Substitutions in a minibinder against a fungal CENP-V/GFA domain

A leucine, set between a proline and a methionine on a short helix, was the most distinctive residue of this site. The target was a CENP-V/GFA domain-containing protein from leotiomyceta, possibly just one domain of it, and the binder was a 76-residue minibinder. All structures and outcomes here came from computation, and none was measured.

Target sequence: MPTGSCLCGAIKVAYTGEPLHTAVCYCHDCRKMNNVQVFQIPKANFTVTQGEPKVYTKISDHGNEIHNHFCGACGTTLFRTGGSPLMKDNVGLRAGVLDDQSILDKPPAVEVYVDRRPQWIQPIENAVQLNSKYERV

Starting binder: GKVNLKKFSKEELEDILKFVKDLVEKGELKKIDDEDIGYIKMYLSLAIDKKPHNLGSYQKEVDKLVKRYKKWKKKQ

Co-folded model of the target and the binder:
Amino acid sequence: MPTGSCLCGAIKVAYTGEPLHTAVCYCHDCRKMNNVQVFQIPKANFTVTQGEPKVYTKISDHGNEIHNHFCGACGTTLFRTGGSPLMKDNVGLRAGVLDDQSILDKPPAVEVYVDRRPQWIQPIENAVQLNSKYERV
Amino acid sequence: GKVNLKKFSKEELEDILKFVKDLVEKGELKKIDDEDIGYIKMYLSLAIDKKPHNLGSYQKEVDKLVKRYKKWKKKQ
């Protein structure tokens, strides 16, 4: 059972099973909130095991509520909820909070919004490359 | 309709295709938004990368969905 925590250890999370997908996203919001790999996990497989995250809610460019859960003590962003109709029952876990290095050593399955990838960052080998229209590049 | 996208087997590609066809044929396009179109295209791309033998057929059905959704949305 993979576990994660915020920087100060006040908030702990866990999930079961495999993520639905693993991705690096270069969209504007992800650059500000998650700028590293995200694991999409069904809500039924995800638990906050310790502490109470604070929540920042915004409306996405698509009109969907996005709830960003973070540690109020240390500022670590841990996961997001909400989103599109197909994704409402999932959690977007920020993989950087995971405790197990072997999970982090596995590359993401996909990069998205790669038309916004900074020019000094190389494409991740073997990851599917999708632009902001979710078309293969 | 709920689609289980955890596995990228031949059966999972058929489930994705059935979900796409049902959205179009049953007039349920209001149950998804623009962002969901992207997710459907992403999951298809991930599945096809591992199982190329039916690529053209699945891509054709996703292209139909995208065209139908854009046309439907313009009328809203």

In the starting model, the binder's second helix made most of the contacts. Its acidic beginning lay by the target's His62, Asn64 and the Ser84 to Met87 stretch, which includes that leucine, Leu86. Its middle met the target's His21, Val110, Leu130 and Tyr134, and its far end reached Val128 and Arg136. Each design was compared with its parent, the best design up to that point.

1. With Lys6 to Tyr and Ile40 to Leu, the binder was predicted to hold the target about as tightly as the parent. In a binder loop, Lys6 had rested against the target's Leu20, whereas the tyrosine lay against Pro19, Thr22 and Ala109. Leu40, on the second helix, still touched the target's Leu86. The exchange brought no net benefit, and neither substitution was kept.

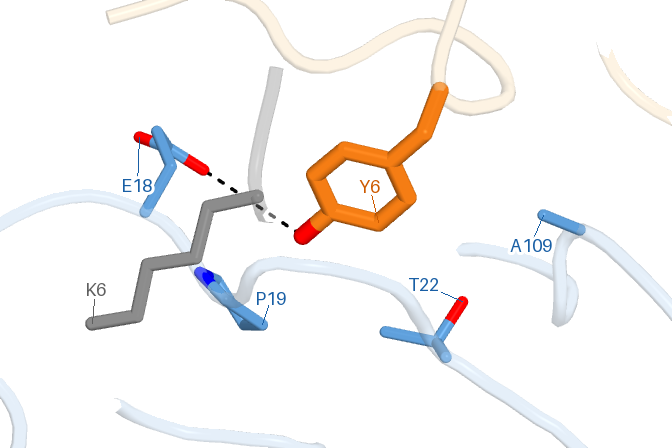
Lys6 to Tyr near the target's Pro19, Thr22 and Ala109, with the old binder overlaid on the new pose, the old side chain gray, the new one orange and target residues blue. Only one of the repeated predictions is pictured each time, with dashes for its possible hydrogen bonds; the text goes by what most predictions agree on, which may be fewer bonds.

2. Changing Asp33 to Ser hurt predicted binding. From the loop before the second helix, the aspartate had hydrogen-bonded to the target's Asn64 and leaned on Pro85. Serine only grazed His62, Asn64 and Ser84, and was probably too short to replace the carboxylate.

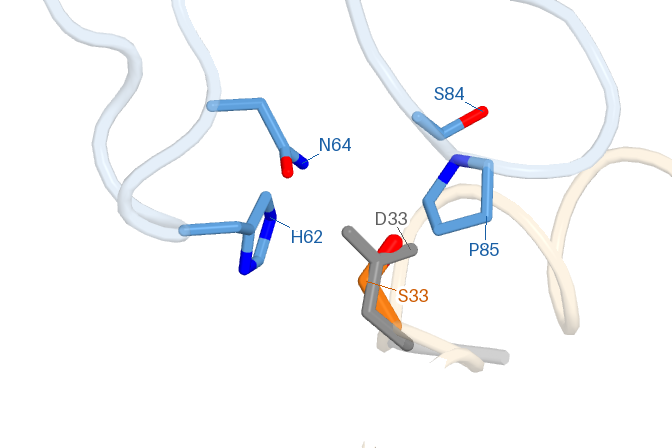
Asp33 to Ser with the target's His62, Asn64, Ser84 and Pro85.

3. Asp36 to Ser came out as affinity-reducing in the calculation. Early in the second helix, Asp36 had hydrogen-bonded to the target's Ser84 and to the backbone of Leu86, while also packing against that leucine. Serine still bonded to Ser84 but lost hold of Leu86. A carboxylate suits the exposed backbone amides at the start of a helix, which may be what the serine could not supply.

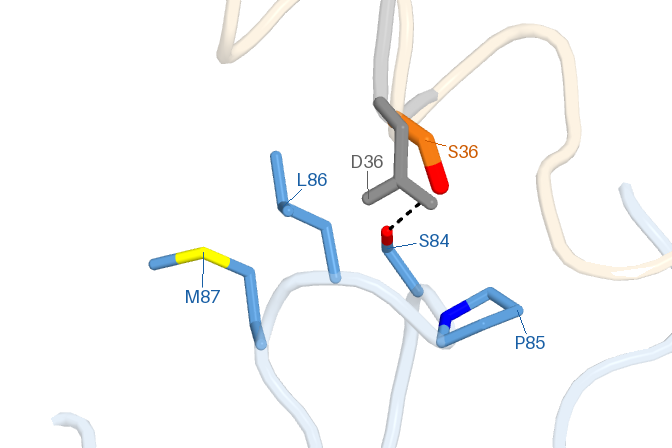
Asp36 to Ser beside the target's Ser84 to Met87.

4. Introducing Met42 to Arg decreased the expected affinity. From the middle of the second helix, the methionine had nestled among the target's His21, Val110, Leu130 and Tyr134. The variant could not be placed reliably, so its contacts were uncertain, but burying a charge in this largely nonpolar patch would plausibly be costly.

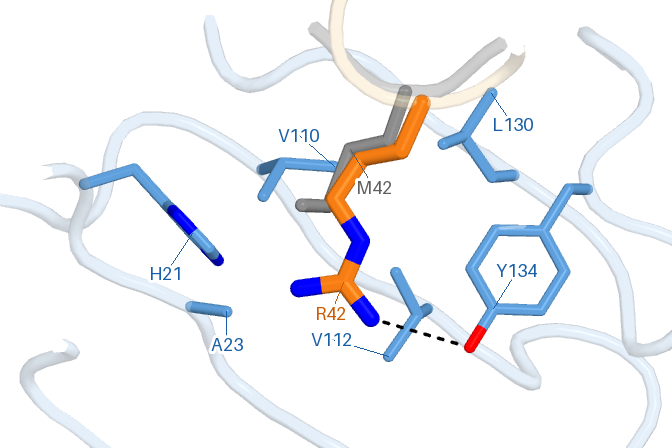
Met42 to Arg with the target's His21, Val110, Leu130 and Tyr134.

5. The Ser45 to Asn variant came out even with the parent in modelled affinity. Further along the same helix, Ser45 had touched the target's Arg136 and bonded to it through the binder's backbone. Asparagine preserved this, adding a side-chain hydrogen bond to Arg136 and contact with Leu130. The additions gave no evident return, and the serine stayed.

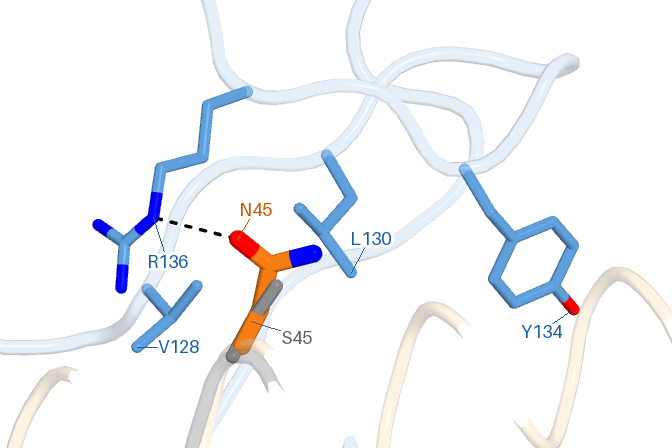
Ser45 to Asn near the target's Leu130 and Arg136.

6. When Asp49 was changed to Glu, predicted binding held steady. At the far end of the second helix, either acid lay against the target's Val128 and formed a salt bridge with Arg136. The extra methylene seemed to be accommodated without advantage, so the parent stood.

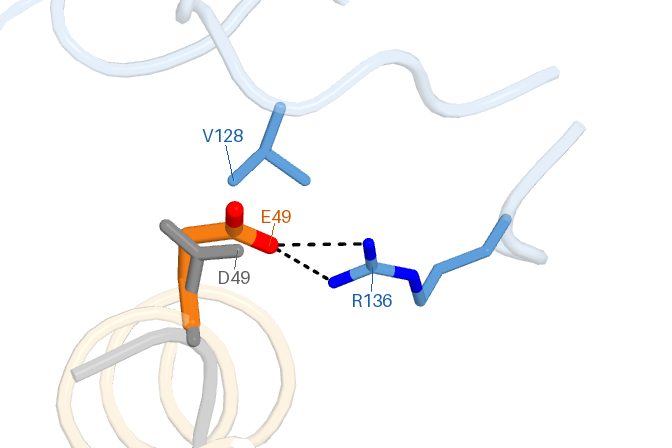
Asp49 to Glu with the target's Val128 and Arg136.

7. With Ile40 to Leu alone, the binder was expected to bind much like the parent. Isoleucine had touched the target's Leu86, but the leucine, unlike that in design 1, made no consistent target contact. This bit of packing therefore appeared dispensable. So did the contact between binder Lys6 and target Leu20, which vanished here and in designs 5 and 6 without penalty.

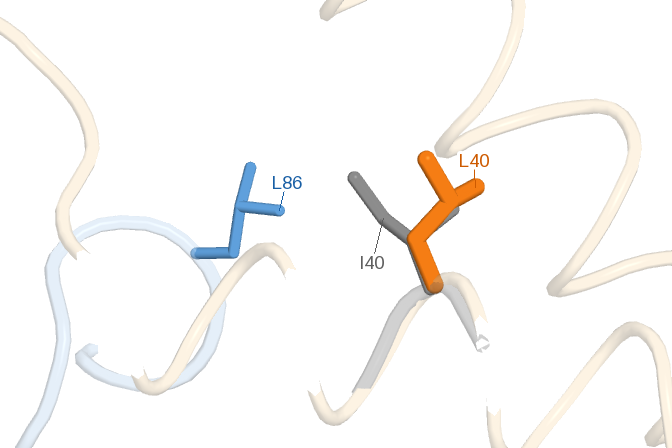
Ile40 to Leu beside the target's Leu86.

8. Replacing Asp36 with Leu hurt computed binding. Leucine lay against the target's Leu86 and Met87 but could not reproduce the aspartate's hydrogen bonds. The binder shifted, and its Asp33 left the target's Pro85 and bonded to Ser84. Both serine and leucine at position 36 had lost the bond to the Leu86 backbone, suggesting that this interaction helped seat the helix.

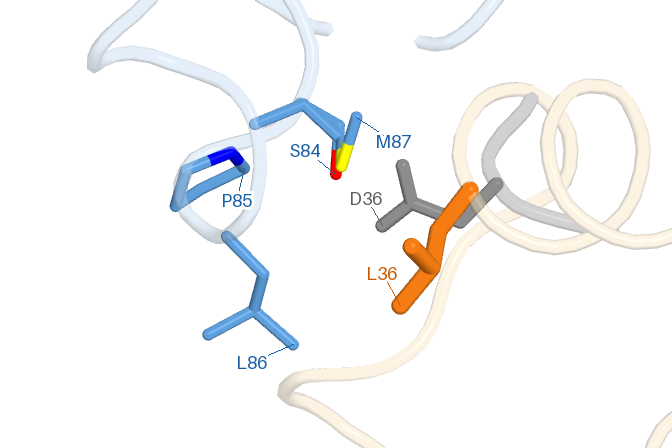
Asp36 to Leu beside the target's Ser84 to Met87.

9. Glu35 to Arg was predicted to reduce affinity. Near the start of the second helix, the glutamate had packed against the target's His62 and Ser84 and hydrogen-bonded to Asn64. Arginine merely brushed these and their neighbours. The lost bond was a likely cause, and a positive charge may also have been unwelcome near the target's Arg80.

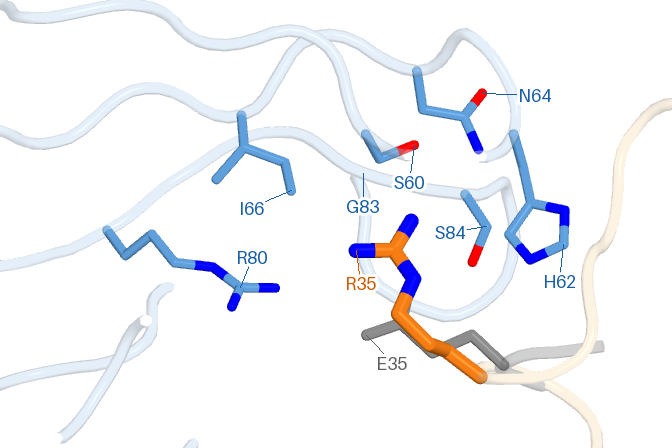
Glu35 to Arg with the target's His62, Asn64, Arg80 and Ser84.

10. Introducing Tyr39 to His and Leu46 to Val, both on the second helix, left the modelled affinity essentially unchanged. His39 retained the tyrosine's contact with the target's Met87 and added a hydrogen bond to Ser84. Val46 touched the target's His21 and Val110 instead of Ala109 and Val128, while binder Tyr43 lost its hydrogen bond to His21. Gains and losses may have cancelled, and the pair was not retained.

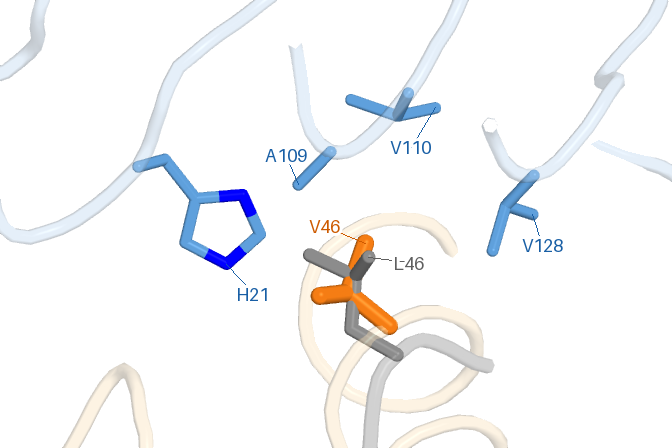
Leu46 to Val among the target's His21, Ala109, Val110 and Val128.

11. The variant combining Asp33 to Thr with Glu35 to Ser fell behind the parent in predicted affinity. Thr33 touched the target's His62, Ser35 had no lasting contact, and the binder moved. Neither retained its predecessor's hydrogen bond to the target's Asn64. The cost could not be divided between them, but it agreed with designs 2 and 9 in favoring the original acids.

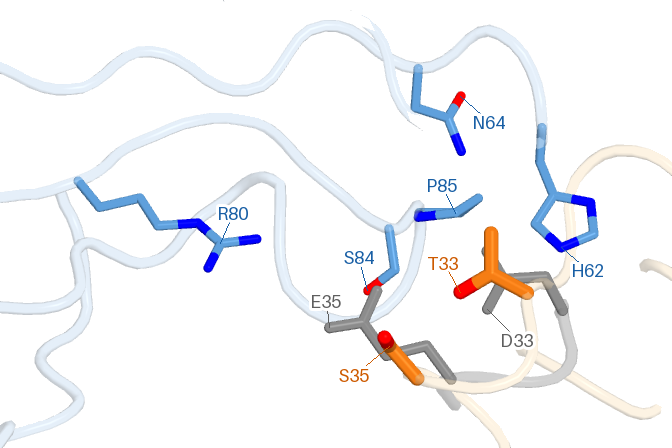
Asp33 to Thr and Glu35 to Ser near the target's His62, Asn64, Ser84 and Pro85.

12. When Asp49 was changed to Tyr, predicted binding tightened. The salt bridge to the target's Arg136 disappeared, but the tyrosine lay against Val128 and Asn126 and hydrogen-bonded to the Asn126 backbone. Since glutamate had changed nothing, a broad ring probably suited this strand surface better than an acid did. This design became the parent.

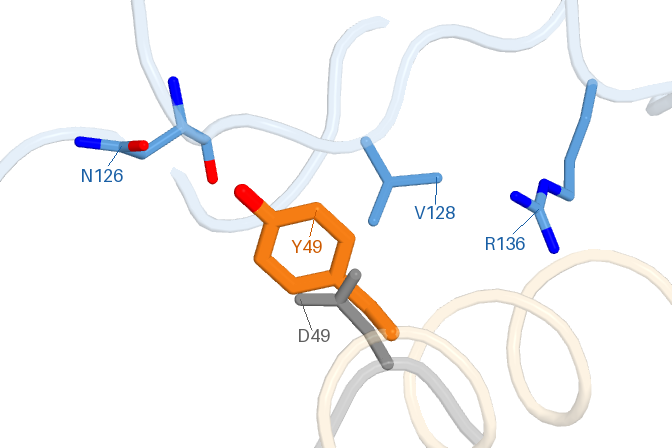
Asp49 to Tyr with the target's Asn126, Val128 and Arg136.

13. With Gly38 to Thr, the binder was expected to hold the target more loosely. The glycine, on the second helix, had scarcely reached the target's Tyr134, whereas threonine packed against it. That added contact did not explain the decline. A beta-branched side chain may have crowded the ring, and Gly38 was retained.

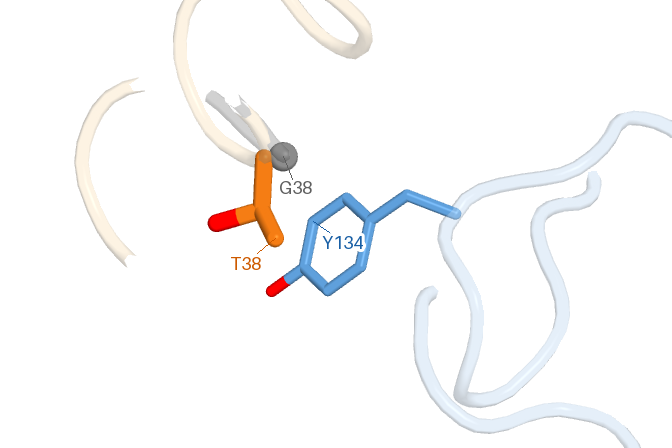
Gly38 to Thr beside the target's Tyr134.

14. Changing Glu12 to Gln neither helped nor hurt computed binding. Neither side chain, on the binder's first helix, engaged the target consistently, so removing the charge presumably mattered little. The parent stood.

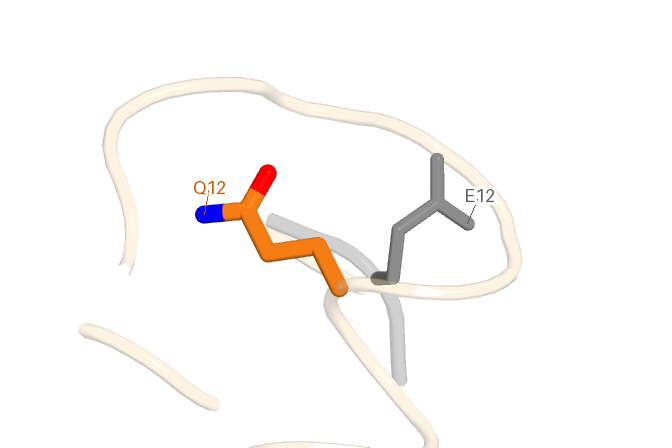
Glu12 to Gln, with no target residue near enough to show.

15. His53 to Phe together with Tyr58 to Phe gave a large enhancement of predicted affinity. Neither original residue had made persistent target contact. Phe53, in the loop after the second helix, just grazed the target's Leu20, while Phe58, on the third helix, settled against Leu86 and Met87. Losing the hydroxyl may have let that ring join the nonpolar surface, although neither substitution was tested alone. Binder Glu14 and Lys41 also gained salt bridges to the target's Arg136 and Glu135, respectively, while binder Tyr49 let go of Asn126 and Met42 left Val110. Both phenylalanines were carried forward.

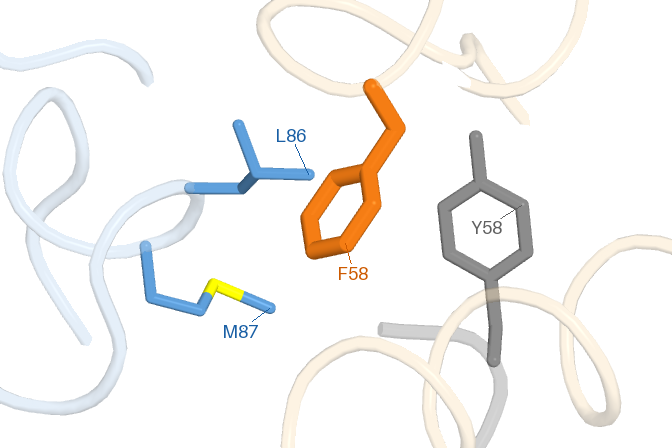
Tyr58 to Phe by the target's Leu86 and Met87, with the old binder overlaid on the new pose.

16. Introducing Lys70 to Leu and Lys71 to Glu left the expected affinity about where it was. These third-helix positions had no stable contact with the target before or after, which probably explained the indifference. The lysines stayed.

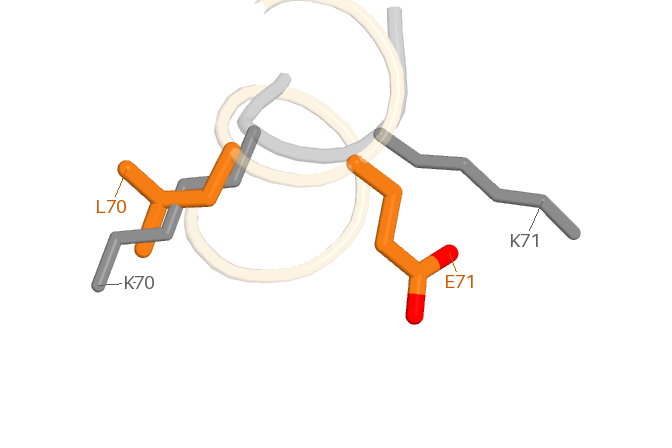
Lys70 to Leu and Lys71 to Glu, with no target residue within drawing range.

The best design was number 15, carrying Asp49 to Tyr, His53 to Phe and Tyr58 to Phe. Its interface was modelled with confidence, and it was predicted to bind far better than the starting binder.

Final binder: GKVNLKKFSKEELEDILKFVKDLVEKGELKKIDDEDIGYIKMYLSLAIYKKPFNLGSFQKEVDKLVKRYKKWKKKQ

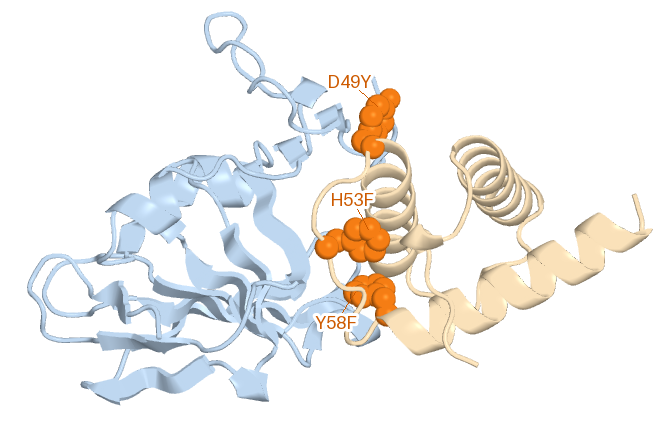
The final complex, with the target pale blue, the binder pale orange and the side chains that differ from the start as orange spheres.

For this target, the predictions favored acids at binder positions 33, 35 and 36, hydrogen-bonding to the target's Asn64, Ser84 and the Leu86 backbone. They favored a nonpolar side chain such as methionine at 42, facing the target's His21, Leu130 and Tyr134, and tyrosine over an acid at 49, against Val128. Phenylalanines at 53 and 58 were favored as a pair, the latter covering the target's Leu86 and Met87. The changes to avoid were small hydroxyl residues in place of the acidic trio, arginine at 35 or 42, leucine at 36 and threonine for Gly38. Conservative changes at 40 and 45, and the charge changes tried away from the interface, made little predicted difference.